Editing a minibinder against a polyketide cyclase

The target was a polyketide cyclase from Pseudomonadota.

Target sequence: MSTDSQLEQNKAIVRDFFQKVFVEHEVDAGLLNFRPDYIQHNPMVPTGLEAVRAAFKQGIQNVSTEIKRIIAEGDLVVVHHHFKFDPASLGAAVIDIFRIENGKIAEHWDVMTPVPEKPNNNNSMF

Starting binder sequence: MKEEVKIPFAFGVPVKEEGGYSYVSFAALPMLGGRMLQELKEVRLKKDDPDFDKKYDEAFEKFLDEVRNLN

Predicted structure:
Amino acid sequence: MSTDSQLEQNKAIVRDFFQKVFVEHEVDAGLLNFRPDYIQHNPMVPTGLEAVRAAFKQGIQNVSTEIKRIIAEGDLVVVHHHFKFDPASLGAAVIDIFRIENGKIAEHWDVMTPVPEKPNNNNSMF
Amino acid sequence: MKEEVKIPFAFGVPVKEEGGYSYVSFAALPMLGGRMLQELKEVRLKKDDPDFDKKYDEAFEKFLDEVRNLN
């Protein structure tokens, strides 16, 4: 059961996570937004904080991301963003989906598509 | 002629500890010919090894070399 105020709060939780991790490179601070037992659906990462902390700490210094759209409905927050593996990369378009439970991220899904060098249109993926 | 395999993102994550070993999954997102692939490899490292960190790094670099040779 979600209200407009709750939707804004849910988006703020996810924005804080993005800010802390991808802008400030403060991985542990950003992960305070996650439940310790959060459920991970990306097949490359085991469920739980230990695995995602390890993944971020190994790669975070060179990566960046720019949120293009953030949408909340019910207990879900969806983020469309331009992820770059390093400053020189074309990066990838990413959709992350988060389920919020009691003010914490409880579940995560994503899809990622690399930005092509030679697209068939000039509209970009963003 | 071989296309260059780039590895823009790679990491290791703990999977489990069992029988005195740490099991780690190495993961990479290599780019080959404009495609992003997913490469995974599980290794085990002796938990009490005084050279654990060095052996972890050596295994990770071996994994990356294997991924670079996918082409």
């Amino acid at each position: 059961m979600s209200t407009d105020s709750q939707l804004e709060q849910n988006k703020a939780i996810v924005r804080d996570f993005f800010q802390k991790v991808f802008v400030e490179h403060e991985v542990d601070a950003g992960l305070l937004n996650f439940r310790p037992d959060y459920i991970q659906h990306n097949p490359m990462v085991p469920t739980g904080l230990e695995a995602v902390r390890a993944a971020f700490k190994q790669g975070i210094q060179n990566v960046s991301t720019e949120i293009k759209r953030i949408i909340a409905e019910g207990d879900l927050v969806v983020v469309h963003h331009h992820f770059k593996f390093d400053p020189a990369s074309l990066g990838a378009a990413v959709i992350d989906i988060f389920r919020i439970e009691n003010g914490k991220i409880a579940e995560h899904w994503d899809v990622m598509t690399p930005v092509p060098e030679k697209p068939n249109n000039n509209n970009s993926m963003f | 002629m071989k296309e260059e395999v780039k590895i823009p993102f790679a990491f290791g994550v703990p999977v489990k500890e069992e029988g005195g070993y740490s099991y780690v999954s190495f993961a990479a997102l290599p780019m080959l010919g404009g495609r992003m692939l997913q490469e995974l490899k599980e290794v085990r490292l002796k938990k009490d090894d005084p050279d654990f960190d060095k052996k972890y790094d050596e295994a990770f670099e071996k994994f990356l070399d294997e991924v670079r040779n996918l082409n």

All structures and binding outcomes described here were predicted by computation, and none was measured.

1. The first mutant combined P14L and M36S in the starting design. In the binder's first strand, P14 lay against target E50 and A51, while M36, in the third strand, touched target F85, M112 and P114. Predicted binding was greatly reduced, and the starting design remained the current lead. No reliable bound structure emerged. Serine probably left a hydrophobic patch uncovered, although losing the rigid proline may also have mattered.

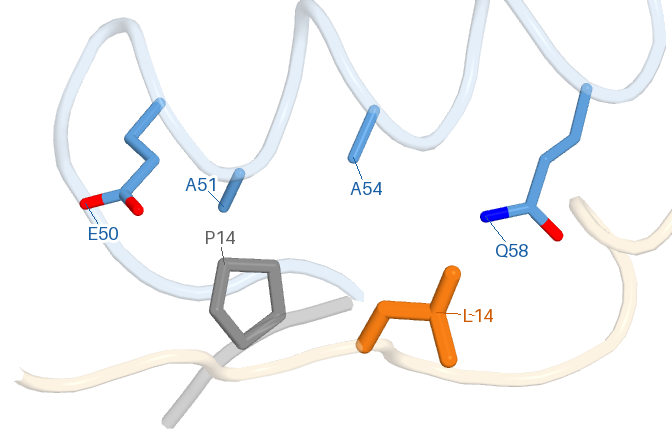
P14L laid onto the earlier design's pose, with the old side chain in gray, the new one in orange, and target E50, A51, A54 and Q58 in blue. Throughout, dashed lines are the polar contacts of just the one model drawn; the text counts only contacts that most of the models share.

2. F11N was paired with F60Y. The binder's first-strand F11 nestled among target M44, V45, A55 and Q58, whereas F60, in its helix, only grazed that glutamine. The mutant scored far below the current lead and could not be placed on the target with confidence. Trading a well-packed aromatic ring for a small polar amide was the likelier cause, though the edits were not separated.

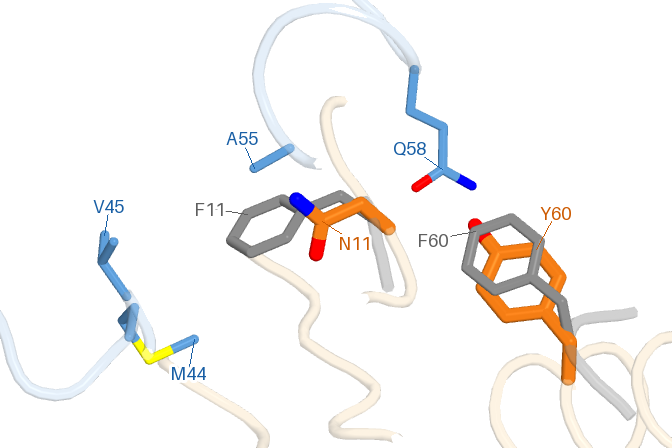
F11N and F60Y with target M44, V45, A55 and Q58.

3. F11L, M36Q, Q38F and L40I were made together. Binder F11, the loop residue Q38 and the fourth-strand L40 all met target M44, and binder M36 covered target F85, M112 and P114. The combination was predicted to be strongly deleterious, and its position on the target was uncertain. Reshaping so much of the surface around target M44 may have spoiled the fit, and glutamine was probably too polar to stand in for methionine.

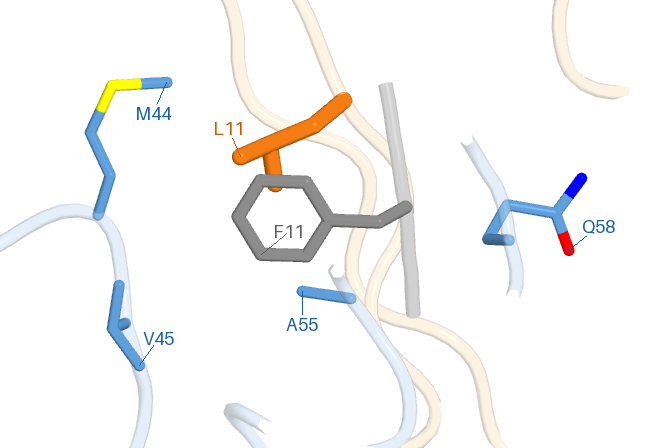
F11L beside target M44, V45, A55 and Q58.

4. The single edit P8L replaced a first-strand proline that rested on target F85. Predicted binding was improved, and this mutant became the current lead. L8 touched the same phenylalanine, so the gain involved no new partner. Leucine may have fitted the ring better, and it also restored the backbone NH that proline lacks, which generally suits a strand.

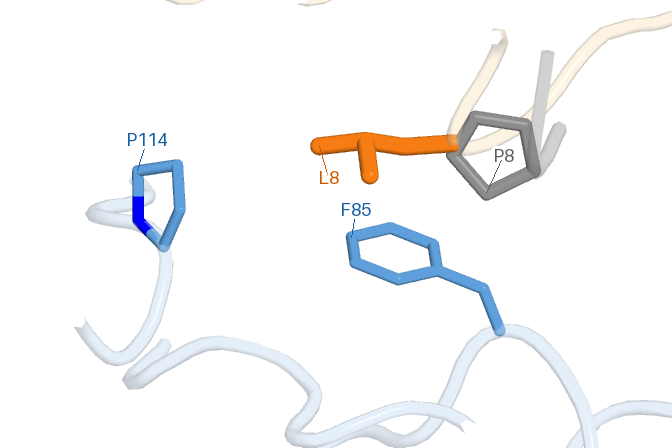
P8L with target F85 and P114.

5. L8V, F9L, G12P and V13R all fell in the first strand. Binder L8 touched target F85, F9 touched target V63 and F85, the G12 backbone hydrogen-bonded to target Q58, and V13 sat against target P46, A51 and A55. This mutant scored far below the current lead, with no dependable model of the complex. Proline could have distorted the hydrogen-bonded backbone, and a long, charged arginine seemed ill suited to a patch of small nonpolar residues, but no edit could be singled out.

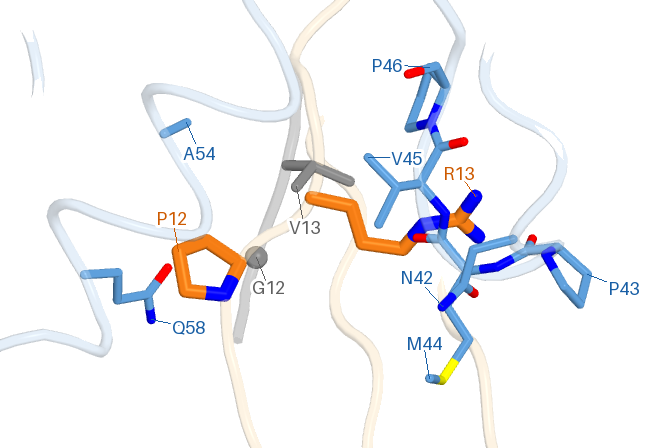
V13R and G12P laid onto the earlier design's pose, near target M44, V45, P46, A54 and Q58.

6. V13I enlarged the binder valine that faced target P46, A51 and A55, and Y56N replaced a helix tyrosine that only brushed target Q58 in the current lead. Predicted binding was reduced, and neither edit was kept. I13 retained the valine's partners and added target A54, while binder V15 reached target P46. However, binder F11 lost target V45, and binder P14 lost target E50 and A51. The extra bulk may have displaced neighboring parts of the strand, although Y56N could have contributed.

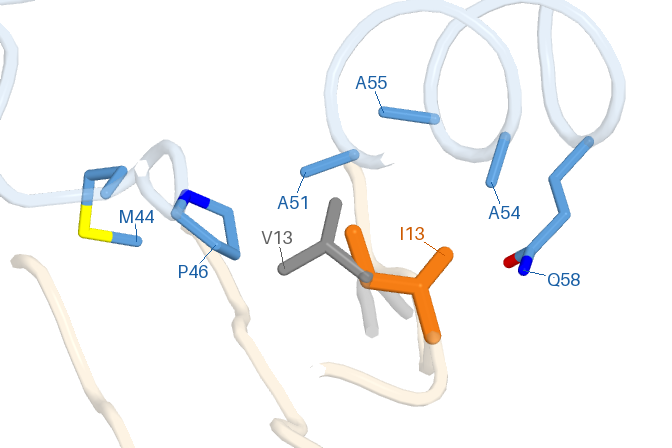
V13I among target M44, P46, A51, A54, A55 and Q58.

7. E3K, in a binder loop, and N69R, in the helix, changed residues with no lasting contact with the target. The pair was predicted to be deleterious. Neither new side chain engaged the target, and binder F11 gained contact with target M44, so the contacts did not explain the decline. The shift toward positive charge was one possible cause.

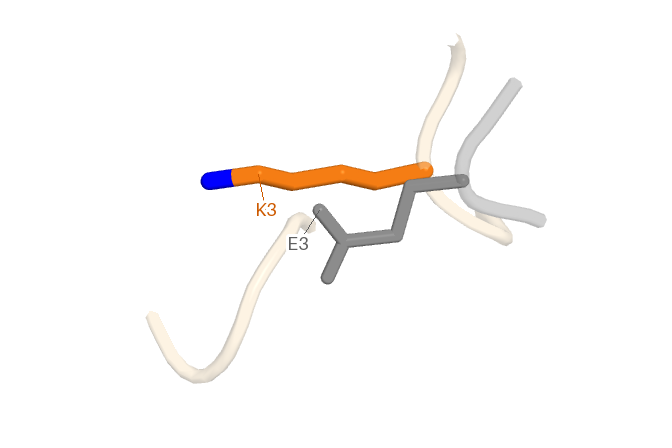
E3K, with no target residue near enough to be drawn.

8. A27Y put a large aromatic residue in place of a second-strand alanine that touched target M44. The mutant scored below the current lead. Y27 still met the methionine, but the first strand's contacts were rearranged. Target F85 passed from binder L8 and F9 to binder I7 and A10, and F9 left target V63 for target F83. Making room for tyrosine apparently disturbed the packing elsewhere.

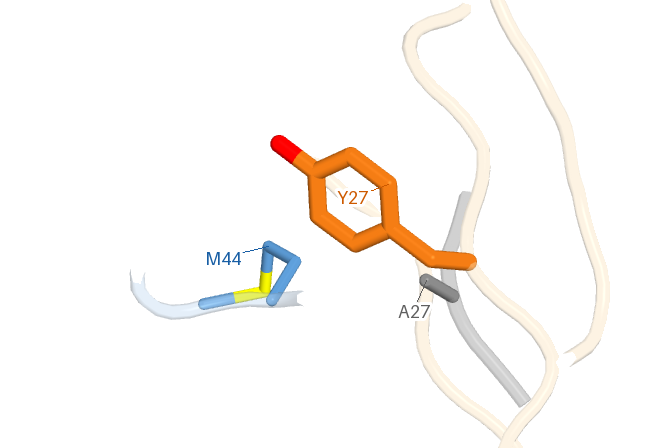
A27Y next to target M44.

9. L8P restored the original proline, alongside F9Y, P14K and Y56Q. Binder L8 and F9 shared target F85, with F9 also reaching target V63; P14 lay on target E50 and A51, and Y56 skimmed target Q58. Predicted binding was sharply reduced, and no convincing bound arrangement was found. Undoing the favorable leucine edit probably played a part, perhaps compounded by a hydroxyl at a nonpolar contact and a flexible lysine in place of proline.

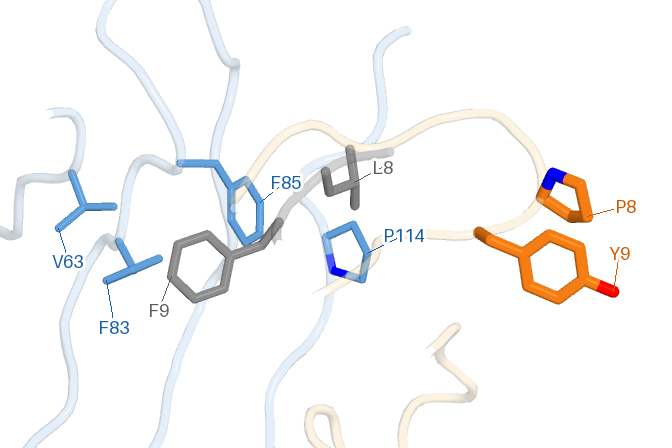
F9Y and L8P laid onto the earlier design's pose, with target V63, F83, F85 and P114.

10. L8V, on its own, shortened the binder side chain that leaned on target F85. It was predicted to be strongly deleterious. V8 touched target P114 instead, leaving the phenylalanine to binder I7. Binder F9 moved from target V63 and F85 to target F83 and M112, and binder V13 lost target A55. Size alone seemed an inadequate explanation, because the similarly small proline had reached target F85. Valine's branching next to the backbone may have favored a different seating of the strand.

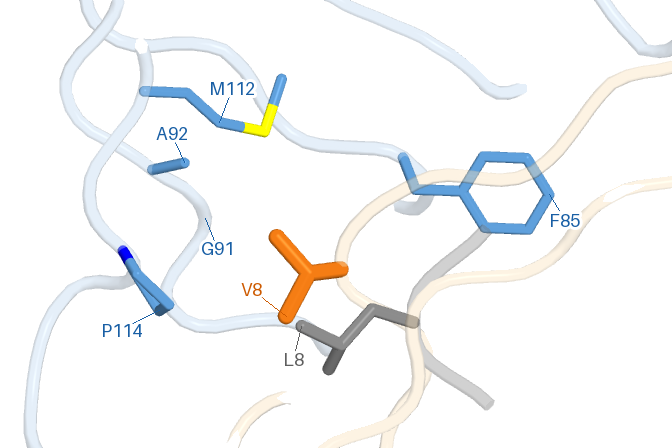
L8V with target F85, G91, A92, M112 and P114.

11. The next mutant carried E3N, V15L, E42T and Y56R. The binder's loop residue E3 and fourth-strand E42 had no regular partners on the target, while first-strand V15 lightly touched target P46, as helix Y56 did target Q58. It scored above the current lead and replaced it, carrying all four edits forward. L15 now rested against target P46, and N3, T42 and R56 made no persistent contact. Binder V13 gained target A54, while binder P14 lost target A51. Leucine's longer reach offered a plausible explanation, but the other edits could have shared in the gain.

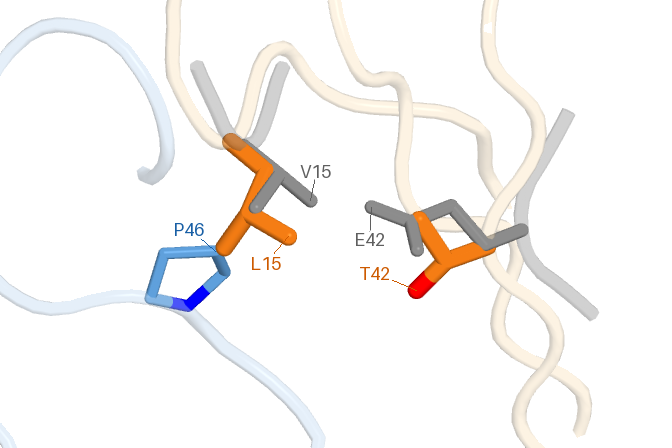
V15L and E42T with target P46.

12. F11I and P14A altered the first strand, where F11 touched target M44, A55 and Q58 and P14 touched target E50. Predicted binding was greatly reduced, and the complex could not be modelled with confidence. Isoleucine is hydrophobic but lacks phenylalanine's broad, flat face, which may have been needed here. Alanine could also have loosened a backbone that proline had held in shape.

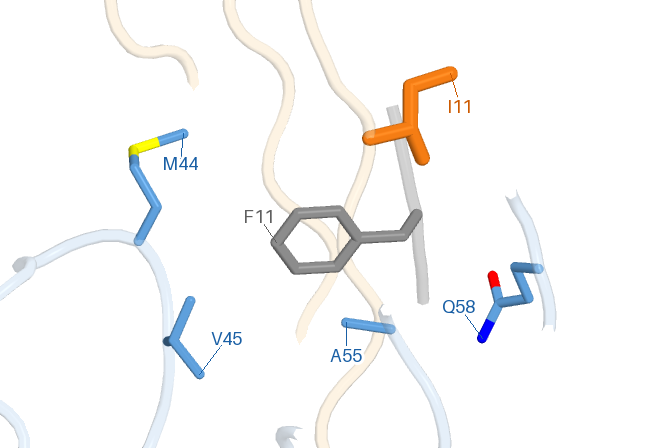
F11I laid onto the earlier design's pose, beside target M44, V45, A55 and Q58.

13. F9I was combined with Q38P. Binder F9 lay against target G59, V63 and F85, and the loop residue Q38 against target M44. The edits were predicted to be beneficial, and the mutant became the current lead. I9 sat on target F83 and F85, P38 kept the methionine contact, and binder M36 gained contacts with target F85 and T113. Isoleucine may have fitted the target's aromatic rings more snugly, and proline may have steadied the loop; their separate effects were unknown.

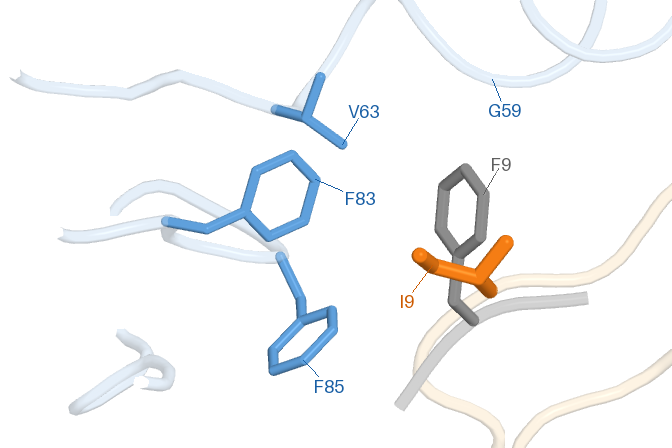
F9I with target G59, V63, F83 and F85.

14. L8V and I9E changed adjacent binder residues that both touched target F85, with I9 also meeting target F83. The mutant scored far below the current lead. V8 stayed on target F85, but E9 held no stable contact, and binder M36 lost target T113. A carboxylate is costly to bury against aromatic rings, which probably contributed, although L8V alone had already been strongly unfavorable in an earlier lead.

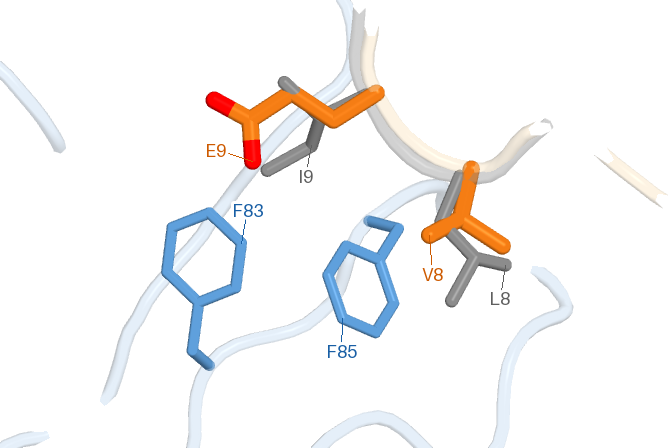
I9E and L8V with target F83 and F85.

15. I9M, F11N, A28M and G34F were introduced together. Binder I9 touched target F83 and F85, and F11 touched target M44, V45, A55 and Q58. The binder's second-strand A28 and loop residue G34 had only glancing contact with target M44 and P114, respectively. The set was predicted to be strongly deleterious and gave no trustworthy bound structure. As in mutant 2, loss of the F11 ring was a likely factor, while added bulk at positions 28 and 34 may have crowded the interface.

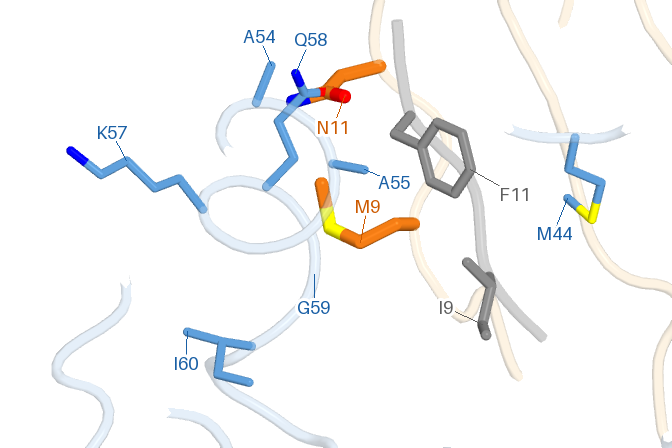
I9M and F11N laid onto the earlier design's pose, near target M44, A54, A55, Q58, G59 and I60.

16. K46D reversed the charge of a fourth-strand binder residue that had no consistent contact with the target. Predicted binding was reduced, so the current lead stood. D46 did not engage the target either, leaving the result unexplained by contacts.

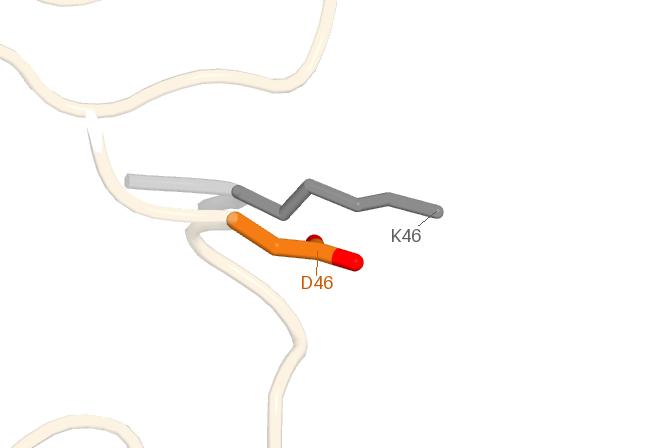
K46D, with no target residue close enough to be shown.

The best design was mutant 13, which scored far above the start and had a confidently predicted interface. It carried E3N, P8L, F9I, V15L, Q38P, E42T and Y56R.

Final binder sequence: MKNEVKILIAFGVPLKEEGGYSYVSFAALPMLGGRMLPELKTVRLKKDDPDFDKKRDEAFEKFLDEVRNLN

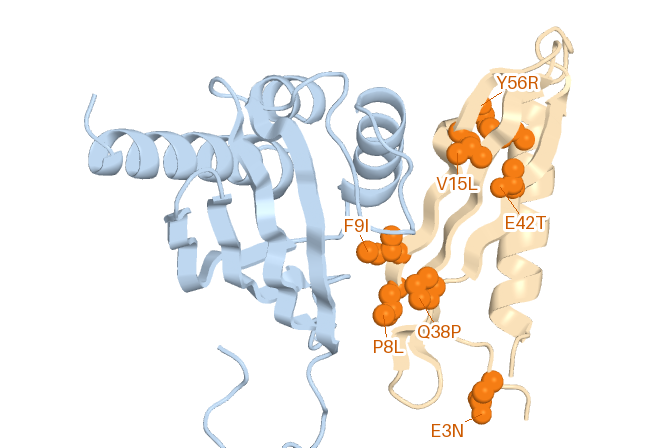
The whole final complex, with the target in pale blue, the binder in pale orange, and side chains that differ from the start as orange spheres.

The predictions favored a largely hydrophobic binding face built around the first strand. Target F85 was best served by leucine at binder position 8, with isoleucine at 9 extending to target F83. Binder F11 covered target M44, V45, A55 and Q58, and every mutant lacking it fared far worse, though each carried other edits. Further along, the favored binder residues were G12, hydrogen-bonded through its backbone to target Q58; compact V13 and P14, against the target helix from E50 to A55; and L15, on target P46.

Around this strand, binder A27, L29, P38 and L40 gave target M44 a nonpolar surround. Binder M31 and M36 met target P114, with the long, flexible M36 also spanning target F85, M112 and T113, and binder K6 formed a salt bridge with target D86.

The clearest things to avoid in the binder were valine at 8, tyrosine at 27 and aspartate at 46, each predicted to be deleterious alone. Combined edits argued, less firmly, against charge at 9 or 13, proline at 12, polar residues at 36, and replacing F11 or P14.